# Designing a minibinder against YadV

The target is the putative fimbrial chaperone YadV from Citrobacter freundii: MFYRPSGLTDIASDAPKKLQWQLRNKNGQAVVHVINPTGYFVSFNSISAIVGGKKYNIKNSMIAPKSEFELSVAGLNGSPGKATIDYIAISDFGGPINGKVEI

The starting design is a minibinder of 86 residues: SRKFEIEAPEATMRRDGEKYNALMYVFRSKKTGRILWLLLAANEDGEYLLFVRISGGLGKEFSSSSEEEILEEFRRYAEEFIRENQ

Structure prediction before any mutation:
Amino acid sequence: MFYRPSGLTDIASDAPKKLQWQLRNKNGQAVVHVINPTGYFVSFNSISAIVGGKKYNIKNSMIAPKSEFELSVAGLNGSPGKATIDYIAISDFGGPINGKVEI
Amino acid sequence: SRKFEIEAPEATMRRDGEKYNALMYVFRSKKTGRILWLLLAANEDGEYLLFVRISGGLGKEFSSSSEEEILEEFRRYAEEFIRENQ
């Protein structure tokens, strides 16, 4: 059983929710642009893009603090109008943090 | 090794106005369930970054103008993780 004093806020566990996601087209290939404005690493167990009900795996699994990454989406071409980013991040304490972001 | 799943995708990283070509190594231990993330990045000026994180812990960052130094740190973390989690 883990105890956390009531006066502390776990800002690291909020970092995945602060990521900024954008779907872009680069030379006919869909790429996901992600910005981590926080001072924390955001590491993933998994990331997927869901487009038109179809799931595409994204292989890059960690976003460094104060950085921007372009992540390829294998098998997804063109400029899709909408996507959902579905992720499982790993907290600093080892637990999963599930998230969905419509972009 | 069948004891580990290893992926090495490439990405572009931007940080502090610098562009890096990055290679992410992800080691997943089937025995312990622990994950090691090693991100190796280089810019056009010959500056190298290594980011390291093991699941359940905080990340670390190393920088060097020596590829040999940064690769030695990479190898050290990878070998230690494999030794401790197989």

The site is made of strands and neighbouring loops. The binder's first strand pairs with the backbone of target Glu68 and Glu70, while its other strands cover a hydrophobic patch formed by target Phe41, Met62, Ala64, Phe69 and Ile90. Target Ser43, Asn45, Lys59, Ser67 and Asp92 add polar groups to the site. All structures and outcomes here are computed predictions, not measurements, and real binding may differ.

Step 1. Binder Lys31 sits in a loop and has no lasting contact with the target. What does Lys31Arg do? Result: Predicted binding is about the same, and the starting design stays. Arginine finds no steady partner either, so this exchange of positive side chains probably goes unnoticed by the target.

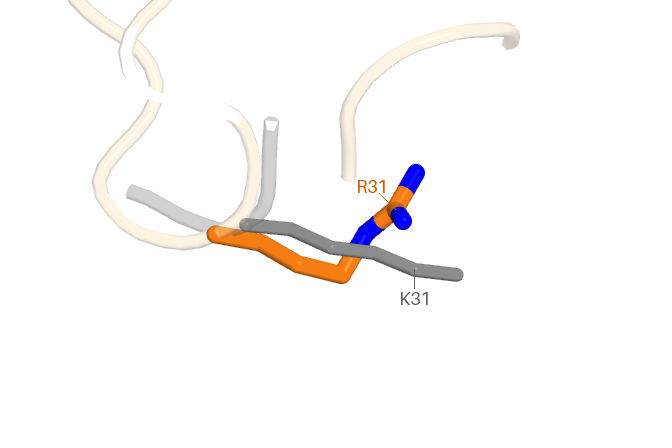
Lys31Arg, with the old side chain in gray and the new one in orange; target residues, blue in the close-ups, are too distant to be drawn here. Each close-up shows one of several predicted models, with close polar atoms joined by dashes; the discussion ignores those that don't recur across predictions.

Step 2. On the binder's first strand, Met13 rests against target Ser67 and Phe69. How does Met13Leu fare? Result: The design is predicted to bind about as well, and the replacement is not kept. Leucine touches Phe69 but not Ser67. Binder Arg15 also leaves Ser67, while binder Arg28 gains a hydrogen bond to target Asn60. Hydrophobic contact with Phe69 may be the main job of position 13.

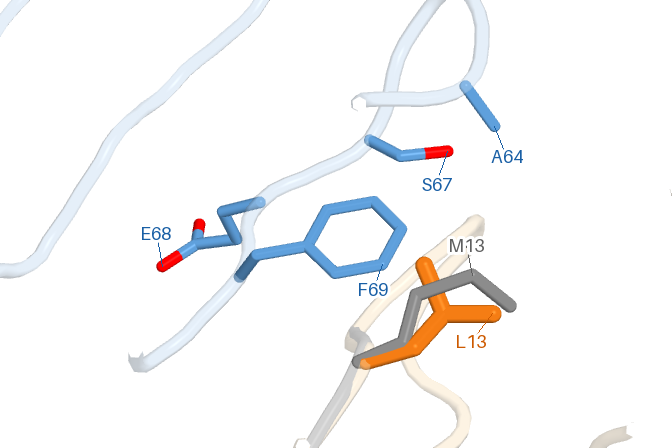
Met13Leu beside target Ala64, Ser67, Glu68 and Phe69.

Step 3. Further along that strand, binder Arg15 hydrogen-bonds to the backbone of target Pro65 and lies against target Ser67. What follows from reversing its charge with Arg15Asp? Result: This variant is predicted to bind far worse and is dropped. Aspartate forms a salt bridge with target Arg4 and a hydrogen bond with Ser67. Binder Lys60 and Glu61 pick up contacts with target Tyr3 and Arg4, and binder Met13 loses Ser67. The added contacts do not explain the decline, but a short acid may be a poor substitute for a long positive side chain here.

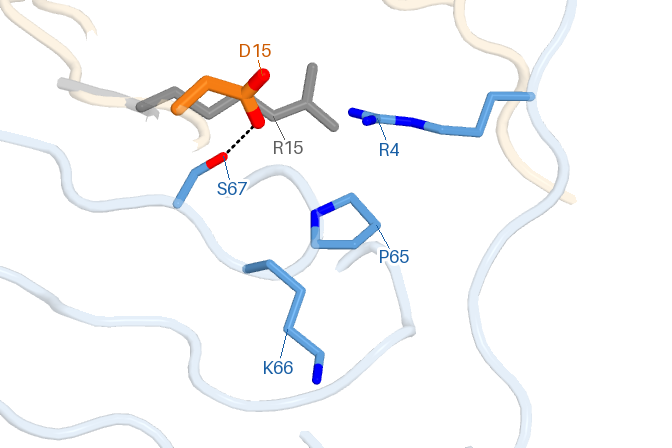
Arg15Asp with target Arg4, Pro65, Lys66 and Ser67.

Step 4. Binder Leu39, on the third strand, touches the ring of target Phe69. What happens with Leu39Lys? Result: Predicted binding hardly changes, so leucine stays. Lysine hydrogen-bonds to the backbone of target Met62. Binder Met13 loses Phe69, and binder Arg15 trades its bond to target Pro65 for contact with target Lys66. The polar gain may roughly offset the lost cover on Phe69.

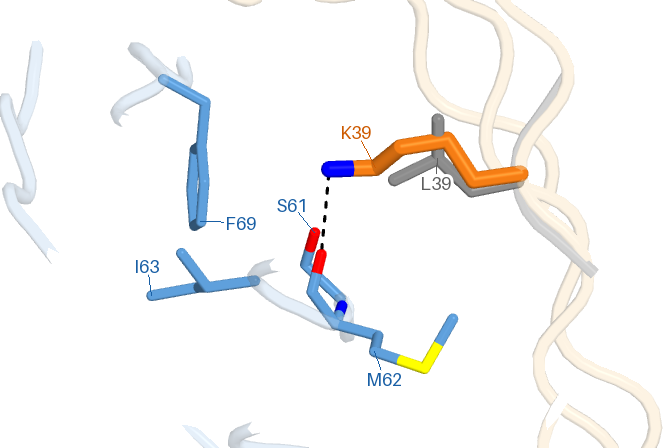
Leu39Lys near target Ser61, Met62, Ile63 and Phe69.

Step 5. What if the same binder leucine, still against target Phe69, is shortened by Leu39Val? Result: The design is predicted to bind better and becomes the best design so far. Valine touches both target Met62 and Phe69. Binder Thr12 now rests on target Glu70, and binder Met24 reaches target Asn60 and Leu71. Valine is compact and well suited to strands, and it probably lets the two surfaces settle closer together.

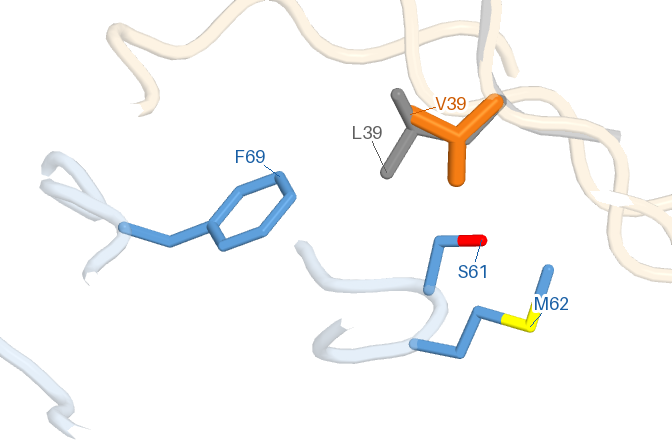
Leu39Val with target Ser61, Met62 and Phe69.

Step 6. With Val39 carried forward, what is the effect of Ile82Met, at a position in the binder's helix that has no stable target contact? Result: No real difference in binding is predicted, and isoleucine is retained. Methionine also stays out of the interface, which is the likely reason.

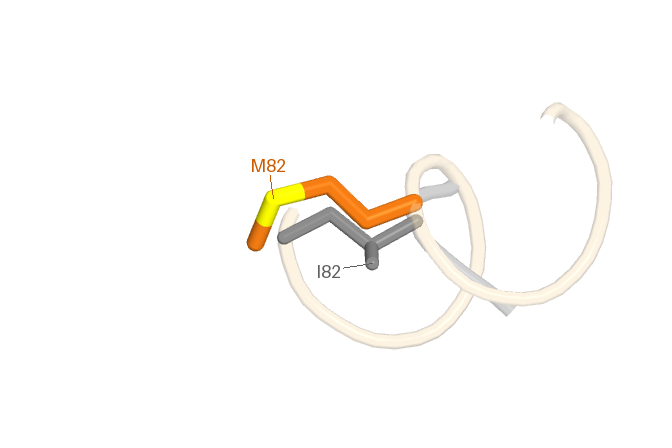
Ile82Met, with no target residue near enough to be drawn.

Step 7. Binder Phe51, on the fourth strand, sits against target Phe41 and Ala64. How does the larger ring of Phe51Trp compare? Result: The variant is predicted to bind worse and is set aside. Tryptophan touches the same two residues, but binder Thr12 stops resting on target Glu70 and binder Arg15 loses its bond to target Pro65. The extra bulk may shift the binder enough to loosen its first strand.

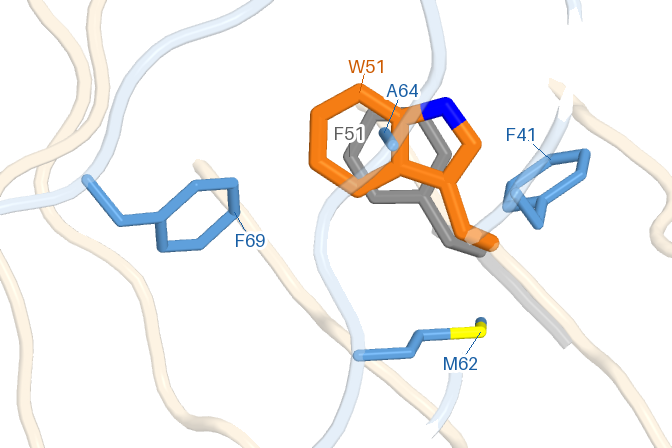
Phe51Trp among target Phe41, Met62, Ala64 and Phe69.

Step 8. Binder Arg15 still bonds to the backbone of target Pro65 and leans on target Ser67. What does Arg15His do? Result: Worse binding is predicted, so arginine stays. Histidine hydrogen-bonds to both residues, yet binder Thr12 loses its packing on target Glu70 and binder Met13 leaves Ser67. Taken with the aspartate variant, this suggests that hydrogen bonds alone are not enough, and that arginine's reach or positive charge matters.

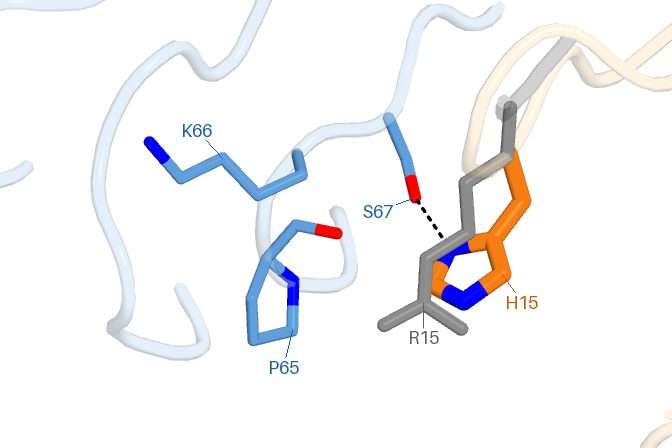
Arg15His beside target Pro65, Lys66 and Ser67.

Step 9. What happens when Phe51Arg puts a charged side chain where the binder's ring meets target Phe41 and Ala64? Result: The design is predicted to bind far worse and is discarded. No reliable arrangement of the complex emerges, so the new contacts cannot be described. A plausible cause is the cost of burying a charge on a hydrophobic patch while giving up the ring that covers it.

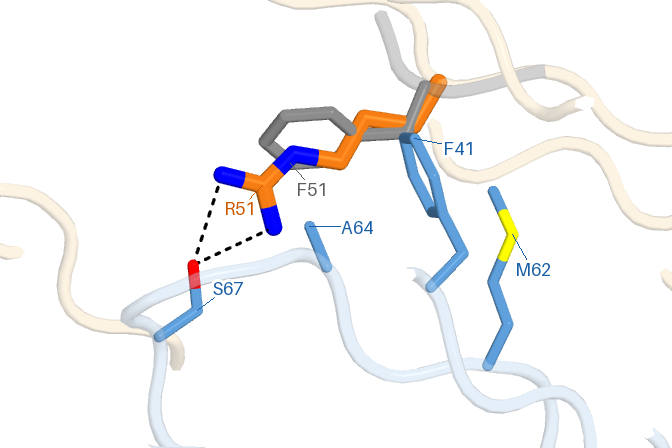
Phe51Arg with target Phe41, Met62, Ala64 and Ser67.

Step 10. Binder Ala11, on the first strand, only grazes target Phe69, Glu70 and Leu71. How does Ala11Asp fare? Result: It is predicted to bind worse than the best design so far, and alanine remains. Aspartate makes a salt bridge with target Lys59, but binder Pro9 loses Lys59, binder Met13 loses target Ser67, and binder Tyr25 loses its backbone bond to target Ser61. New contacts form at target Tyr3 and Arg4, though binder Arg15 now comes close to the like charge of Arg4. The salt bridge seems to come at the price of a shifted fit.

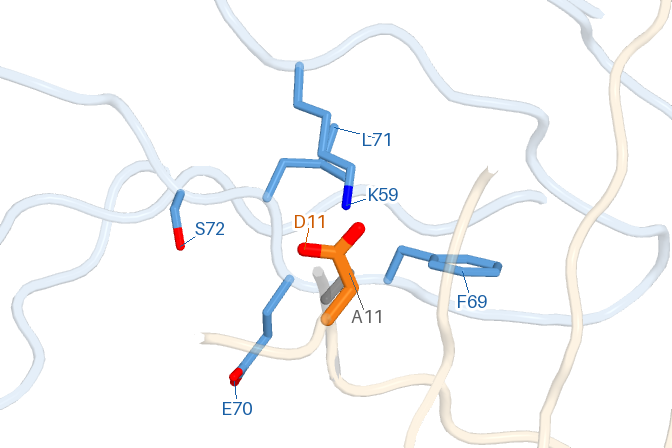
Ala11Asp near target Lys59, Phe69, Glu70 and Leu71.

Step 11. Binder Pro9, earlier on that strand, touches target Lys59 and Asn60. What comes of Pro9Ser? Result: This variant is predicted to bind better, and Ser9 joins Val39 in the best design so far. Serine touches only Lys59. Binder Arg15 gains contact with target Lys66, while binder Arg53 stops packing against target Ser43 but keeps its hydrogen bond there. The contacts do not clearly explain the gain; removing proline's rigid ring may let the strand take a more favorable shape.

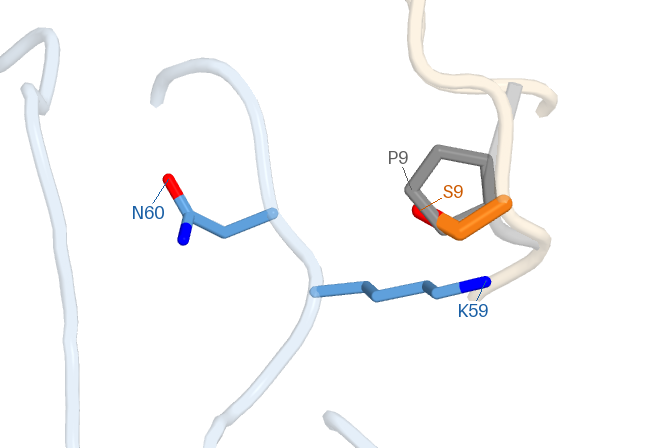
Pro9Ser beside target Lys59 and Asn60.

Step 12. Binder Phe51 still lies on target Phe41 and Ala64. What does Phe51Trp do now that Ser9 is present? Result: Once more the design is predicted to bind worse, and phenylalanine is kept. Tryptophan reaches target Phe69 as well this time, but binder Thr12 and Arg15 lose their packing on target Glu70 and Lys66, respectively. Both tryptophan variants cost contacts along the first strand, which suggests that the ring is too large for this spot.

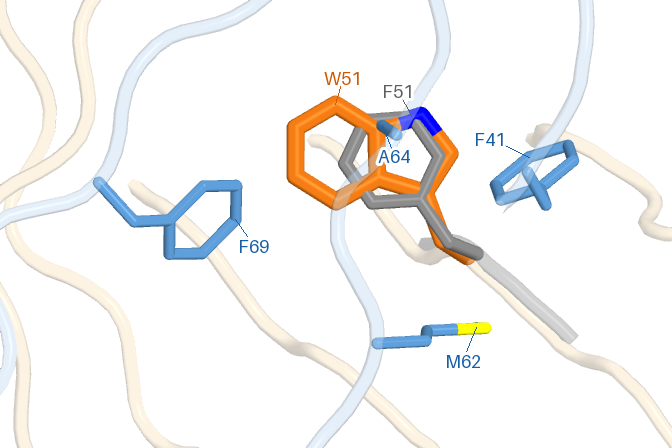
Phe51Trp with target Phe41, Met62, Ala64 and Phe69.

Step 13. Binder Met13 spans target Ser67 and Phe69. How does the shorter, branched side chain of Met13Val compare? Result: Binding is predicted to be much the same, and methionine stays. Valine keeps only Phe69. Binder Arg53 loses its bonds to the backbone of target Ile90 and Ser91, and binder Leu58 leaves target Asp92. As with leucine, a hydrophobic group on Phe69 appears sufficient.

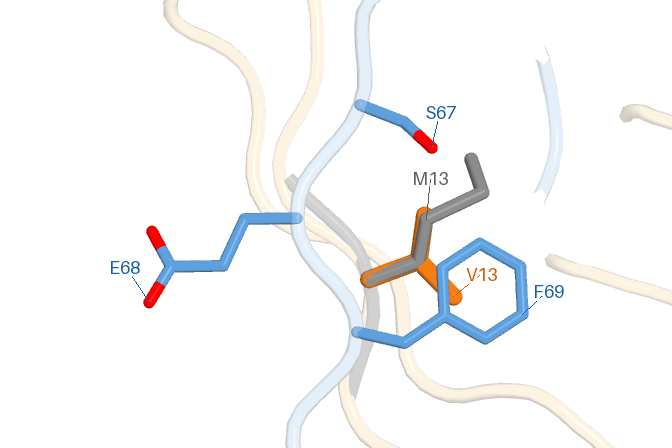
Met13Val next to target Ser67, Glu68 and Phe69.

Step 14. On the fourth strand, binder Arg53 hydrogen-bonds to target Ser43 and the backbone of target Ile90 and Ser91, touches target Met62, and lies against target Asp92 in a salt bridge. What does Arg53Lys change? Result: The prediction is for about equal binding, so arginine is retained. Lysine keeps the salt bridge and the bonds to Ser43 and Ile90, rests on Ser43 and Met62, and misses Ser91. Binder Gly57 gains a backbone bond to Asp92. Either long, positive side chain seems able to serve here.

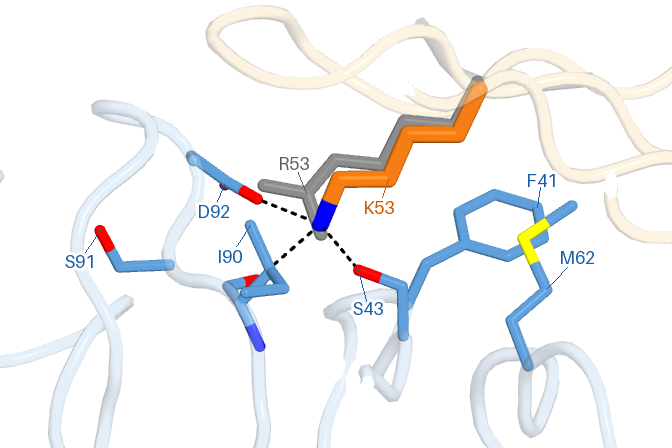
Arg53Lys among target Ser43, Met62, Ile90, Ser91 and Asp92.

Step 15. Binder Tyr25, on the second strand, bonds through its backbone to target Ser61. What is the effect of removing its hydroxyl with Tyr25Phe? Result: Predicted binding is essentially unchanged, and the replacement is not carried forward. The bond to Ser61 persists, probably because it does not involve the side chain, although binder Leu58 loses touch with target Asp92.

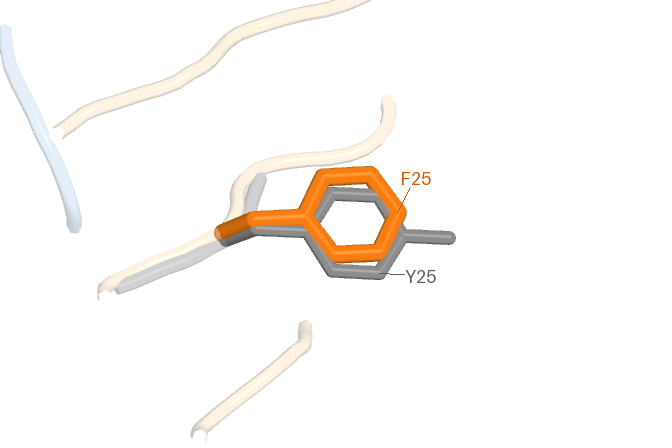
Tyr25Phe, with no target residue close enough to appear.

Step 16. Binder Arg14, on the first strand, pairs backbone to backbone with target Glu68. How does Arg14Tyr fare? Result: The two designs are predicted to bind about equally, and arginine stays. Tyrosine preserves the pairing and also rests against Glu68, while binder Arg53 loses its bond to target Ile90. This position likely contributes mainly through its backbone.

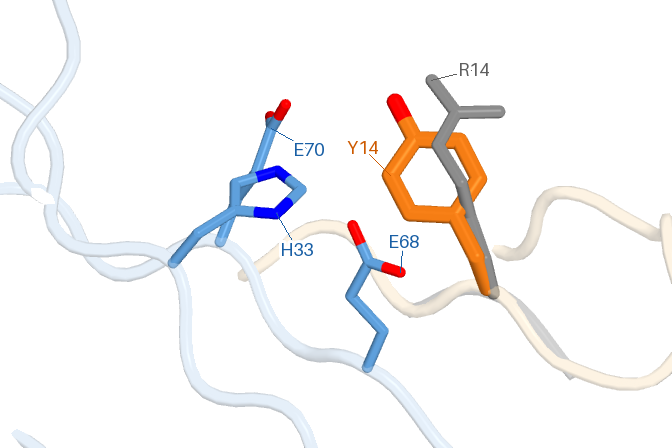
Arg14Tyr with target His33, Glu68 and Glu70.

The best design overall comes from step 11 and carries Pro9Ser/Leu39Val. It is predicted to bind far better than the starting design, with a confidently modelled interface.

Its sequence is: SRKFEIEASEATMRRDGEKYNALMYVFRSKKTGRILWLVLAANEDGEYLLFVRISGGLGKEFSSSSEEEILEEFRRYAEEFIRENQ

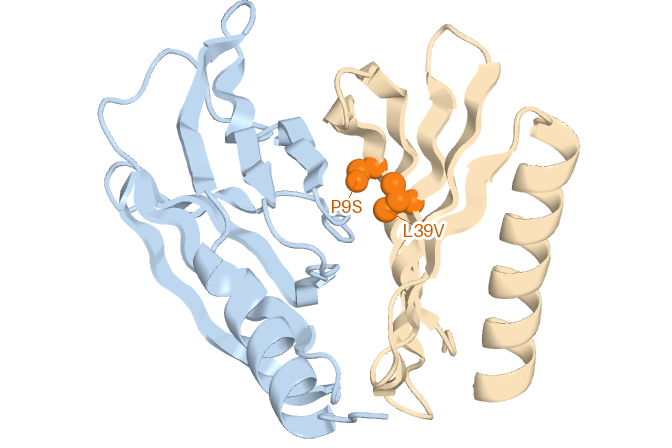
The final complex, with the target in pale blue, the binder in pale orange and the side chains of Pro9Ser/Leu39Val as orange spheres.

What does this target want from a binder? The predictions favor a strand whose positions 12 and 14 pair with the backbone of target Glu70 and Glu68, with serine preferred to proline at binder position 9. Beside it they favor hydrophobic side chains of fitting size: binder Val39 on target Met62 and Phe69, binder Phe51 on target Phe41 and Ala64, and methionine, leucine or valine at binder position 13. Binder Met24 and Trp37 also cover much of the site, and binder Arg28 bonds to target Asn45, though no step tests these three.

Around this core, the predictions favor arginine at binder position 15, along target Lys66 and Ser67, and arginine or lysine at binder position 53, facing target Asp92. They disfavor tryptophan or arginine at binder position 51, aspartate or histidine at 15, and aspartate at 11. Several of those replacements add a contact of their own while others are lost, so each is best judged by the fit of the whole interface.